# Swapping side chains on a minibinder for a Lawsonella DUF4439 protein

The target is a DUF4439 domain-containing protein from Lawsonella.

Target sequence: MVAGCTQGRQNTVDPLYQLLASAQSDVAAASSLRSSSAHVNDVITVRKAHIAALQAEISRQEKLWEKPATPSSSAPHTVGSLKKLRRHLTDASQEALTVVASSAGYRAGLAGSIAASCNALAKVVLS

Starting binder: SEAEEKLEKVFEEKGIDLEEFTEQFKEMLKKNPTLAKVFKEAYGASDIDEILDKAYELIAEALS

Co-folded model of the target and the binder:
């Protein structure tokens, strides 16, 4: 078993991939819940904007450096309730704050915007 | 504002430009009016300055 090879490439891959996967999961989950609340559409709209911004920044960074292997995508999950979607948004905010803490410049600012936006979404999604 | 000053200190320590964050966040709000609506409903933030203050507060508290 050769563990050293995986540590050098995938573990140093752009942390924004985690935020992207989280945003894509939220869109998928919210799309399956569309009839449940008017705020579900707000989640879709905002998280799609996050997906676009994340994809643009990830692409910009990969053009500047040798492209790392894309991390394994998380399987999108259909969240079965608005309560679970709220928790997903809360977790997404915390993940984004972790990225702020480990980043600088534009990327940290993007992660901060995502964190604040997910917090706000979590607050309204059950109302 | 107090929240802005607190976040500026934290961002300075991490090499993050608060003005750049602020302009980036404003652009996102302009492109997505739904986000502004969400902040108004979540926190009672009625204008861009109140939305920014809330965002500053949330991030600063979490990172401090």
């Amino acid at each position: 078993m050769v563990a050293g090879c995986t540590q050098g490439r995938q573990n140093t891959v752009d942390p924004l991939y985690q935020l992207l996967a989280s945003a894509q999961s939220d869109v998928a989950a919210a799309s399956s819940l569309r009839s449940s609340s008017a705020h579900v559409n707000d989640v879709i709209t905002v998280r799609k904007a996050h997906i676009a911004a994340l994809q643009a920044e990830i692409s910009r960074q990969e053009k500047l450096w040798e492209k790392p292997a894309t991390p394994s995508s998380s399987a999108p999950h259909t969240v079965g309730s608005l309560k679970k979607l709220r928790r997903h948004l809360t977790d997404a905010s915390q993940e984004a704050l972790t990225v702020v803490a480990s980043s600088a410049g534009y990327r940290a600012g993007l992660a901060g915007s995502i964190a604040a936006s997910c917090n706000a979404l979590a607050k309204v999604v059950l109302s | 504002s107090e929240a802005e000053e607190k976040l500026e200190k934290v961002f300075e320590e991490k090499g993050i430009d608060l003005e750049e964050f602020t302009e980036q966040f404003k652009e996102m709000l302009k492109k997505n009016p739904t986000l502004a609506k969400v902040f108004k409903e979540a926190y009672g933030a009625s204008d861009i300055d109140e939305i920014l203050d809330k965002a500053y507060e949330l991030i600063a508290e979490a990172l401090s």

All structures and effects on binding described here were computed by a prediction model, not measured in a laboratory.

## Trial 1: F25→R

Swapping F25→R in the binder's second helix weakened predicted binding. Both side chains rested against target S113, but arginine replaced a nonpolar ring with a flexible, charged chain. It found no salt bridge, so the charge may have been a cost with no return.

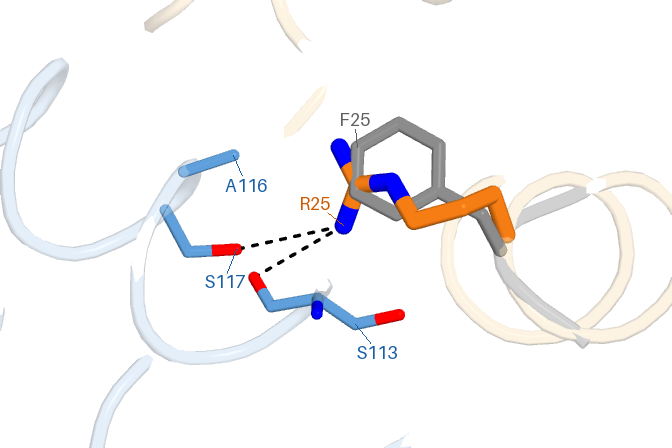
F25→R near target S113, A116 and S117, with the old side chain in gray, the new one in orange and target residues in blue. These views use one predicted model apiece and draw its polar contacts as dashes; a bond that most other predictions lack is treated as absent in the text.

## Trial 2: G15→T and F21→Y

G15→T and F21→Y together came out behind in the prediction. In the binder's first loop, threonine only grazed target A104, much as glycine had grazed A104 and G105. In helix 2, tyrosine kept phenylalanine's contacts with target G109 and G112 but lost S113. Either a crowded hydroxyl or a stiffer loop could have been responsible.

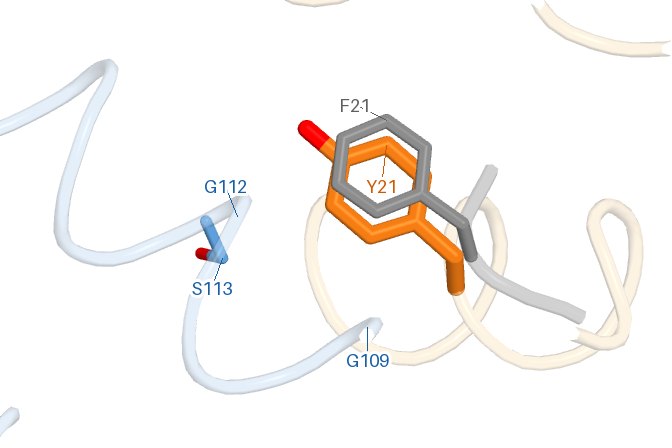
F21→Y beside target G109, G112 and S113.

## Trial 3: A42→E

With A42→E in helix 3, the modelled interface deteriorated sharply. Alanine had nestled against target A120 and K123, whereas the glutamate variant could not be placed reliably on the target. A nearby lysine might seem to invite an acid, but the space probably suits only a very small side chain.

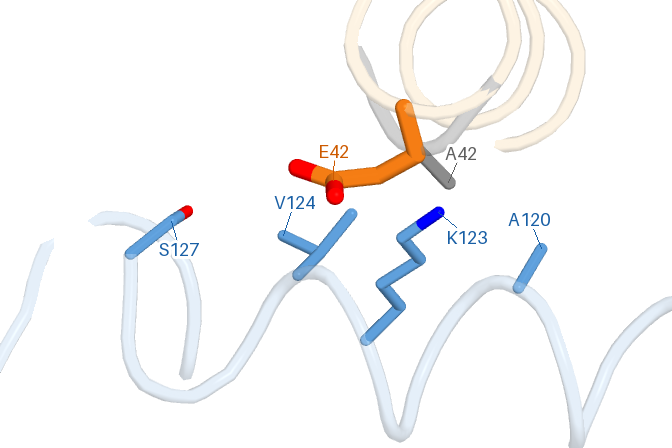
A42→E with target A120, K123, V124 and S127.

## Trial 4: E41→L

E41→L, also in helix 3, left predicted binding essentially unchanged. Glutamate had hydrogen-bonded to target H39 while sitting close to the like charge of target D42. Leucine only brushed those two and V124, and binder K37 added packing against target D42. Losing a hydrogen bond and relieving a repulsion may have cancelled out. The swap was not kept.

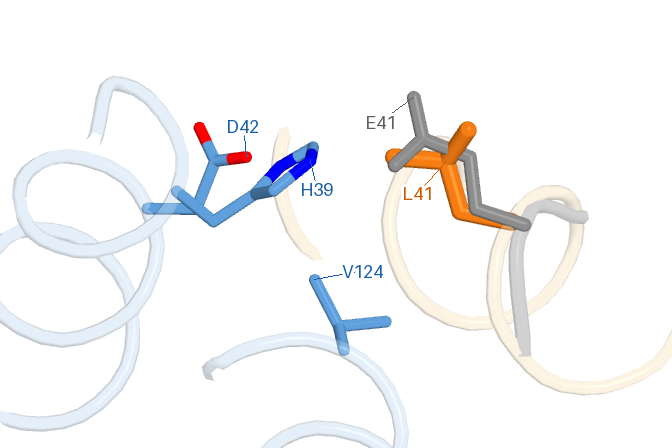
E41→L near target H39, D42 and V124.

## Trial 5: F25→Y

F25→Y was computed to be unfavorable. Tyrosine stayed against target S113 and added a hydrogen bond to S117. Elsewhere, binder L63 reached target L97, but binder Q24, F39 and Y43 lost links to target L110, S117 and the A120 backbone, respectively. Accommodating the hydroxyl seems to have disturbed more than the new bond repaid.

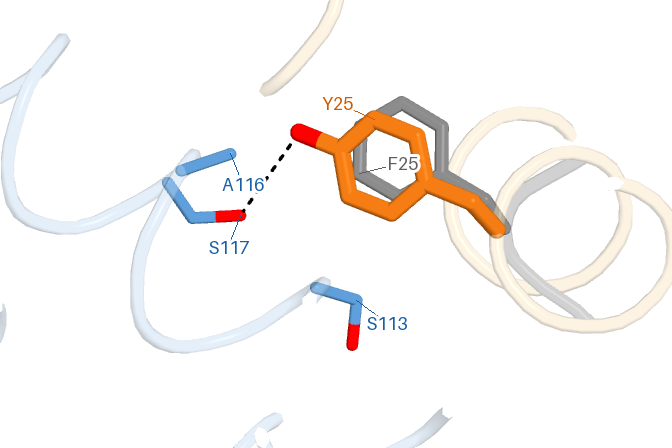
F25→Y alongside target S113, A116 and S117.

## Trial 6: E20→D

Shortening a helix 2 acid with E20→D made no real difference in the prediction. Glutamate had skimmed target G105 and Y106, while aspartate settled more firmly against G105 with the same charge. The starting design remained the parent sequence.

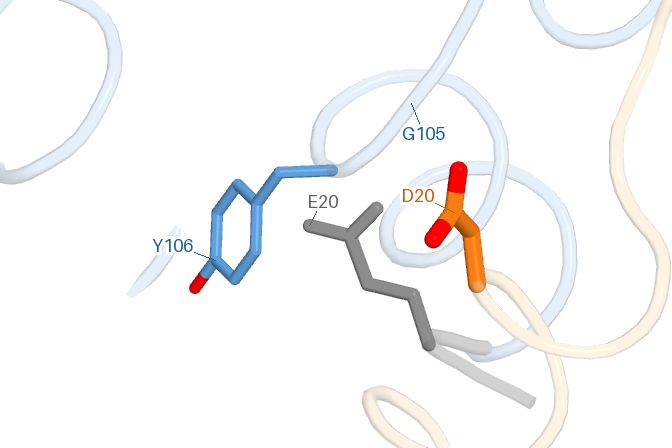
E20→D next to target G105 and Y106.

## Trial 7: Y43→P

Y43→P was expected to reduce affinity greatly. The helix 3 tyrosine had lain against target A120 and K123, hydrogen-bonding to the N119 side chain and the backbones of N119 and A120. With proline, the model gave no dependable arrangement of the complex. Proline lacks both the ring's reach and its hydroxyl, and may also have distorted the helix.

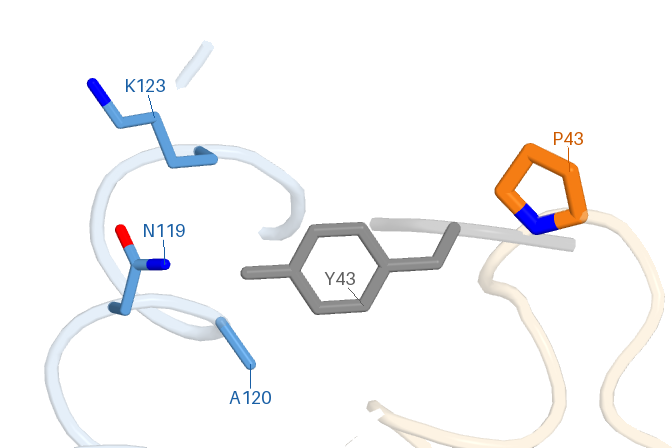
Y43→P facing target N119, A120 and K123.

## Trial 8: E20→Y, F25→V, N32→Y and Y43→V

The combination of E20→Y, F25→V, N32→Y and Y43→V fell far behind in the prediction. The binder's placement became too uncertain to read new contacts. Valines replaced the rings that had met target S113 and the N119–K123 stretch, while bulky tyrosines replaced residues that had made only glancing contact. Losing the rings is a plausible cause, though no swap was isolated.

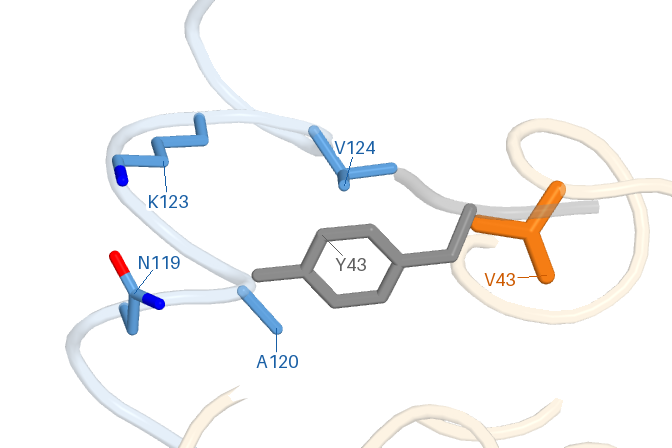
Y43→V with target N119, A120, K123 and V124.

## Trial 9: F11→Y and A42→T

Predicted binding was much weaker with F11→Y and A42→T. In helix 1, phenylalanine's faint contact with target V100 disappeared. Threonine stayed against target K123 and hydrogen-bonded to the A120 backbone, but binder Y43 lost its own bond to that backbone. Binder Q24 and F39 also slipped off target L110 and S117. This fits the idea of limited room at binder position 42, although F11→Y may have contributed.

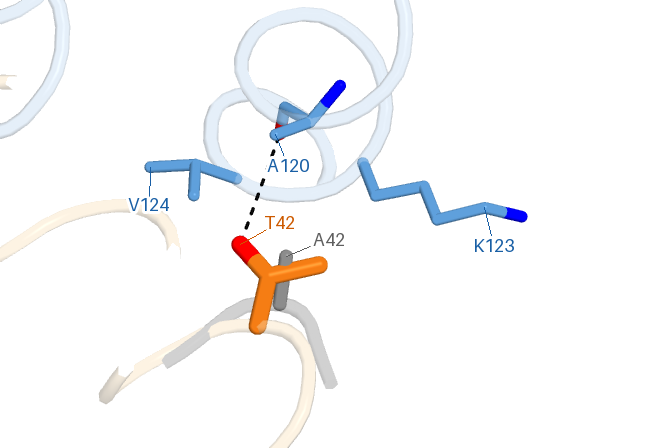
A42→T beside target A120, K123 and V124.

## Trial 10: E20→D and N32→T

Pairing E20→D with N32→T improved the modelled interface. Aspartate again met target G105. In the loop between binder helices 2 and 3, asparagine had only skimmed target T45, V46 and A49, whereas threonine sat snugly against V46 and A49. Binder Q24 gained a hydrogen bond to target Y106 and binder M28 reached target A49, though binder F39 left target S117.

Since E20→D alone had been neutral, N32→T probably supplied the gain, its methyl group suiting that nonpolar patch. Both swaps entered the parent sequence.

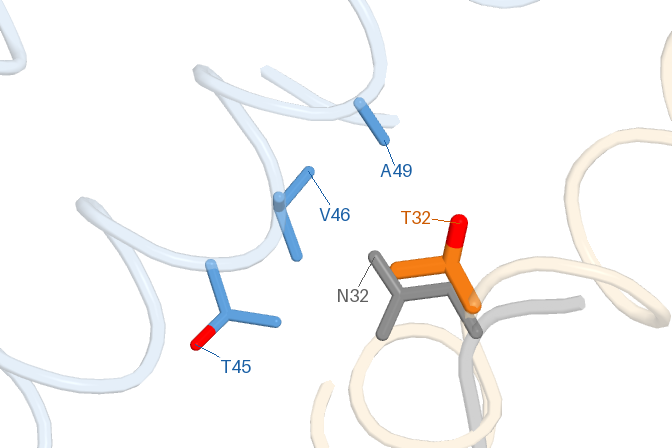
N32→T near target T45, V46 and A49.

## Trial 11: K14→I, F39→L, E41→M and L58→M

Together, K14→I, F39→L, E41→M and L58→M were expected to reduce affinity. Isoleucine, like lysine, hardly met target A101. Leucine at binder position 39 held target A120 but lost A116, and methionine at 41 touched target H39 without glutamate's hydrogen bond. In helix 4, M58 extended from target N119 to A115 and A116.

Binder F25 and Y43 also gained links to target A116, but binder D20, F21 and M28 each lost a contact. Better coverage of one patch apparently did not offset loosening elsewhere.

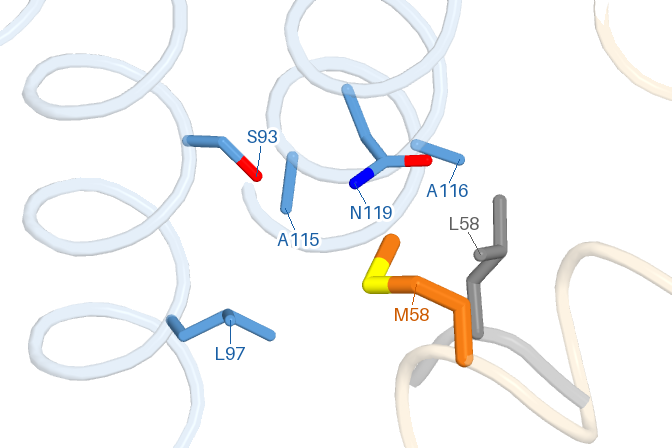
L58→M among target S93, L97, A115, A116 and N119.

## Trial 12: F11→V, M28→K, A55→L and L58→E

F11→V, M28→K, A55→L and L58→E were computed to be strongly unfavorable as a set. Valine lost the parent sequence's contact with target V100, as did binder I16. Methionine in helix 2 had lain against target A49 and H50, while lysine merely brushed L110 and S113. L55 pressed against target A116 and E58 hydrogen-bonded to target N119. Trading two nonpolar interface residues for charges may have hurt, but the blame cannot be divided.

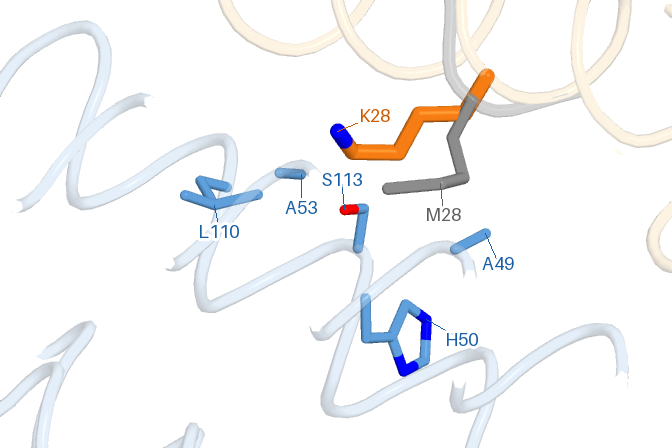
M28→K with target A49, H50, A53, L110 and S113.

## Trial 13: A55→I and L63→F

Two helix 4 swaps, A55→I and L63→F, gave weaker predicted binding. Isoleucine firmed up alanine's light contact with target A116. Phenylalanine lay against target V100 and A101, where leucine had grazed L97 and V100. Binder K14 gained a hydrogen bond to the target A101 backbone, but binder F11 and I16 both lost target V100. The added bulk may have displaced useful neighbors.

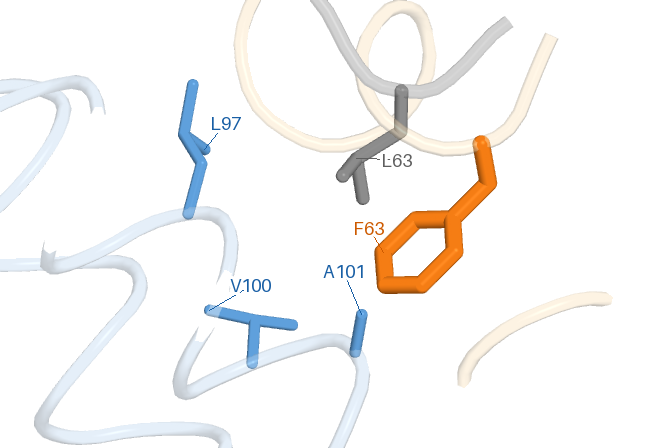
L63→F near target L97, V100 and A101.

## Trial 14: F25→T and F39→I

The modelled interface deteriorated badly with F25→T and F39→I. Threonine hydrogen-bonded to target S113 in place of the ring's packing. Isoleucine lost target A116 and scarcely reached A120. Although a few contacts formed elsewhere, binder F11 and I16 left target V100. Short, branched side chains probably could not cover this stretch of small target residues as the two rings had.

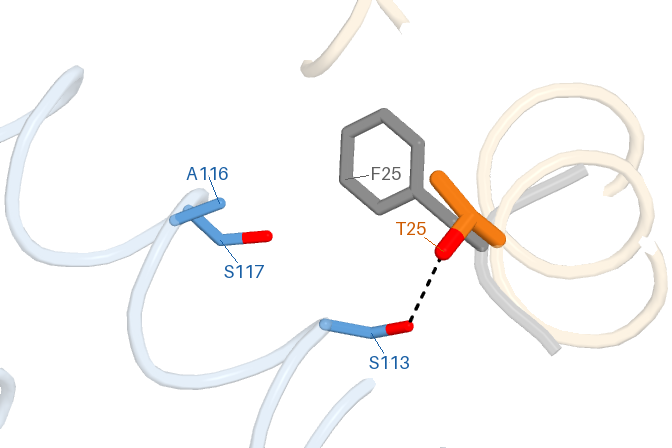
F25→T beside target S113, A116 and S117.

## Trial 15: Q24→V

Q24→V in helix 2 came out ahead in the prediction. Valine kept glutamine's packing against target Y106, G109 and L110 while giving up the hydrogen bond to Y106, and binder I16 lost target A108. The contacts alone do not explain the gain, but a compact nonpolar group may suit this greasy patch better than an amide that must shed water. V24 joined the parent sequence.

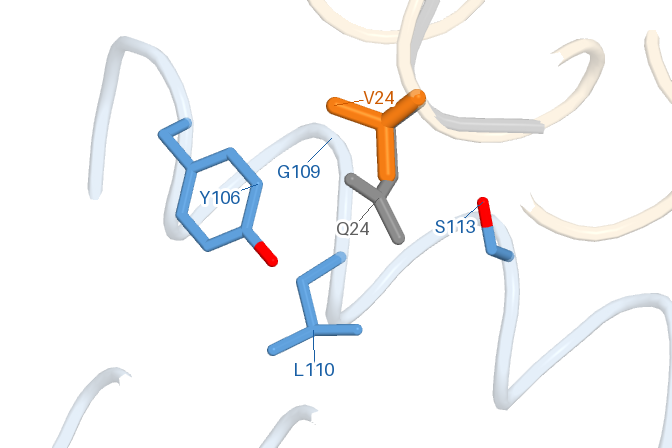
Q24→V with target Y106, G109, L110 and S113.

## Trial 16: F11→Y and V24→I

Predicted binding weakened when F11→Y was combined with V24→I. Isoleucine touched the same target residues as valine: Y106, G109 and L110. Tyrosine, as in trial 9, failed to keep phenylalanine's contact with target V100. That loss is the visible difference, though isoleucine's extra bulk could also have mattered.

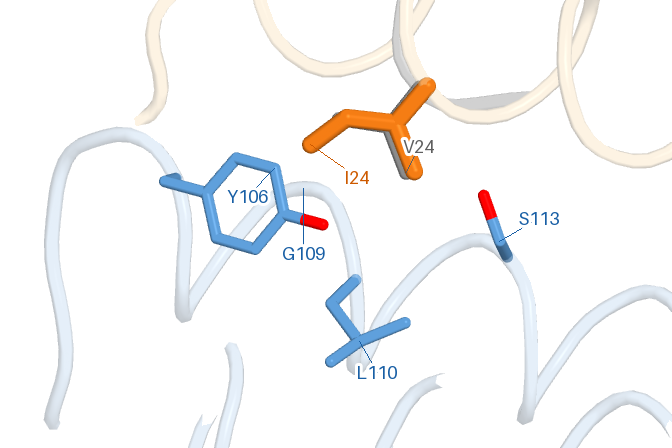
V24→I against target Y106, G109, L110 and S113.

## Trial 17: A3→P, E41→L, L58→F and I59→L

A3→P, E41→L, L58→F and I59→L were jointly expected to enhance affinity. Position 3, in binder helix 1, had no lasting target contact before or after. L41 lay against target H39 and V124, giving up a hydrogen bond but removing the like charge near target D42. F58 spread across target L97, A115, A116 and N119, where leucine had met only N119. L59 kept isoleucine's contact with target G112.

Binder I16 regained target A108, while binder Y43 lost its hydrogen bonds to the target backbone. The broader nonpolar coverage is a plausible explanation, but no single swap can take credit, and E41→L had been neutral alone in the starting design. All four were carried into the parent sequence.

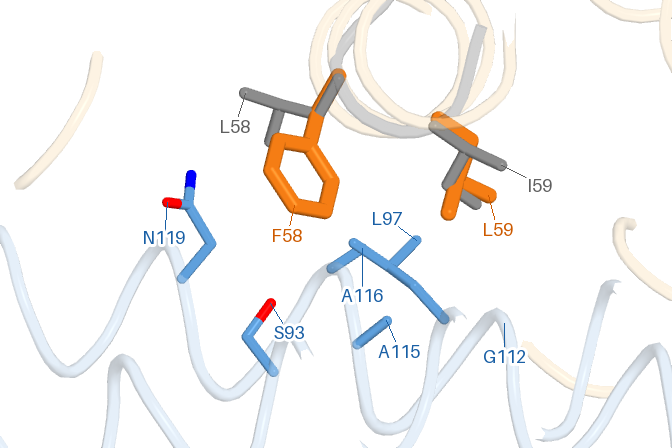
L58→F and I59→L among target S93, L97, G112, A115, A116 and N119.

## Trial 18: F21→G, F25→M, A42→D and A55→R

With F21→G, F25→M, A42→D and A55→R, the design landed far behind in the prediction. Glycine gave up the ring's packing against target G112 and S113. Methionine still met S113, but without position 25's backbone hydrogen bond to it. The aspartate remained against target A120 and K123, while binder Y43 lost K123, and arginine leaned on target A116. Removing two rings and adding charges beside small nonpolar residues could each have been costly.

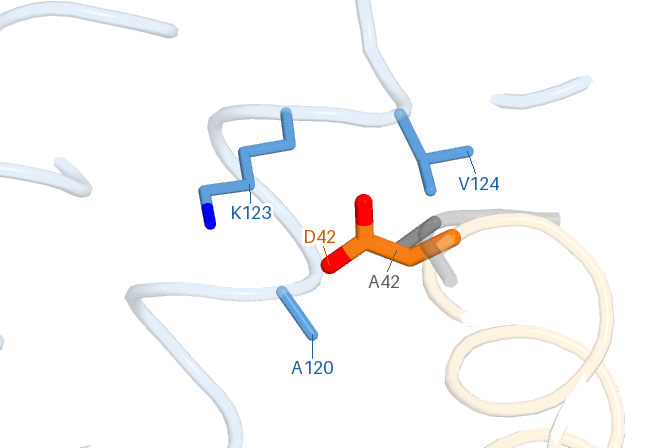
A42→D next to target A120, K123 and V124.

## The final design

The best design came from trial 17, carrying A3→P, E20→D, Q24→V, N32→T, E41→L, L58→F and I59→L. It came out far ahead of the start in the prediction, with a confidently modelled interface.

Final binder: SEPEEKLEKVFEEKGIDLEDFTEVFKEMLKKTPTLAKVFKLAYGASDIDEILDKAYEFLAEALS

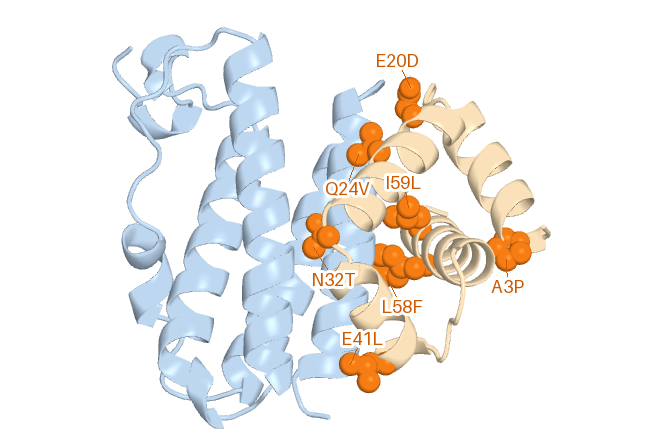
The whole final complex, with the target in pale blue, the binder in pale orange and side chains that differ from the start as orange spheres.

## What this target wants from a binder

The predictions favor broad nonpolar cover over the target's run of small residues from G112 to A120. Binder F21, F25, F39 and F58 provided it, with direct evidence for phenylalanine at 25 and only combined swaps informing the others. They also favor compact side chains at two neighboring patches: valine at binder position 24 against target Y106 and L110, and threonine at 32 against target V46 and A49.

Binder position 42 fared best as alanine beside target A120 and K123, with binder Y43 hydrogen-bonding to target N119. Binder F11 and I16 covered target V100, binder M28 met target A49 and H50, and binder K37 formed a salt bridge with target D42. Binder positions 20 and 41 tolerated the single swaps tried.

The predictions argue against charge or a hydroxyl at binder position 25, larger residues at 42 and replacing Y43. More tentatively, they discourage extra bulk at 55 and the loss of F11. A new hydrogen bond was no guarantee of stronger predicted binding, especially when existing packing was lost along the way.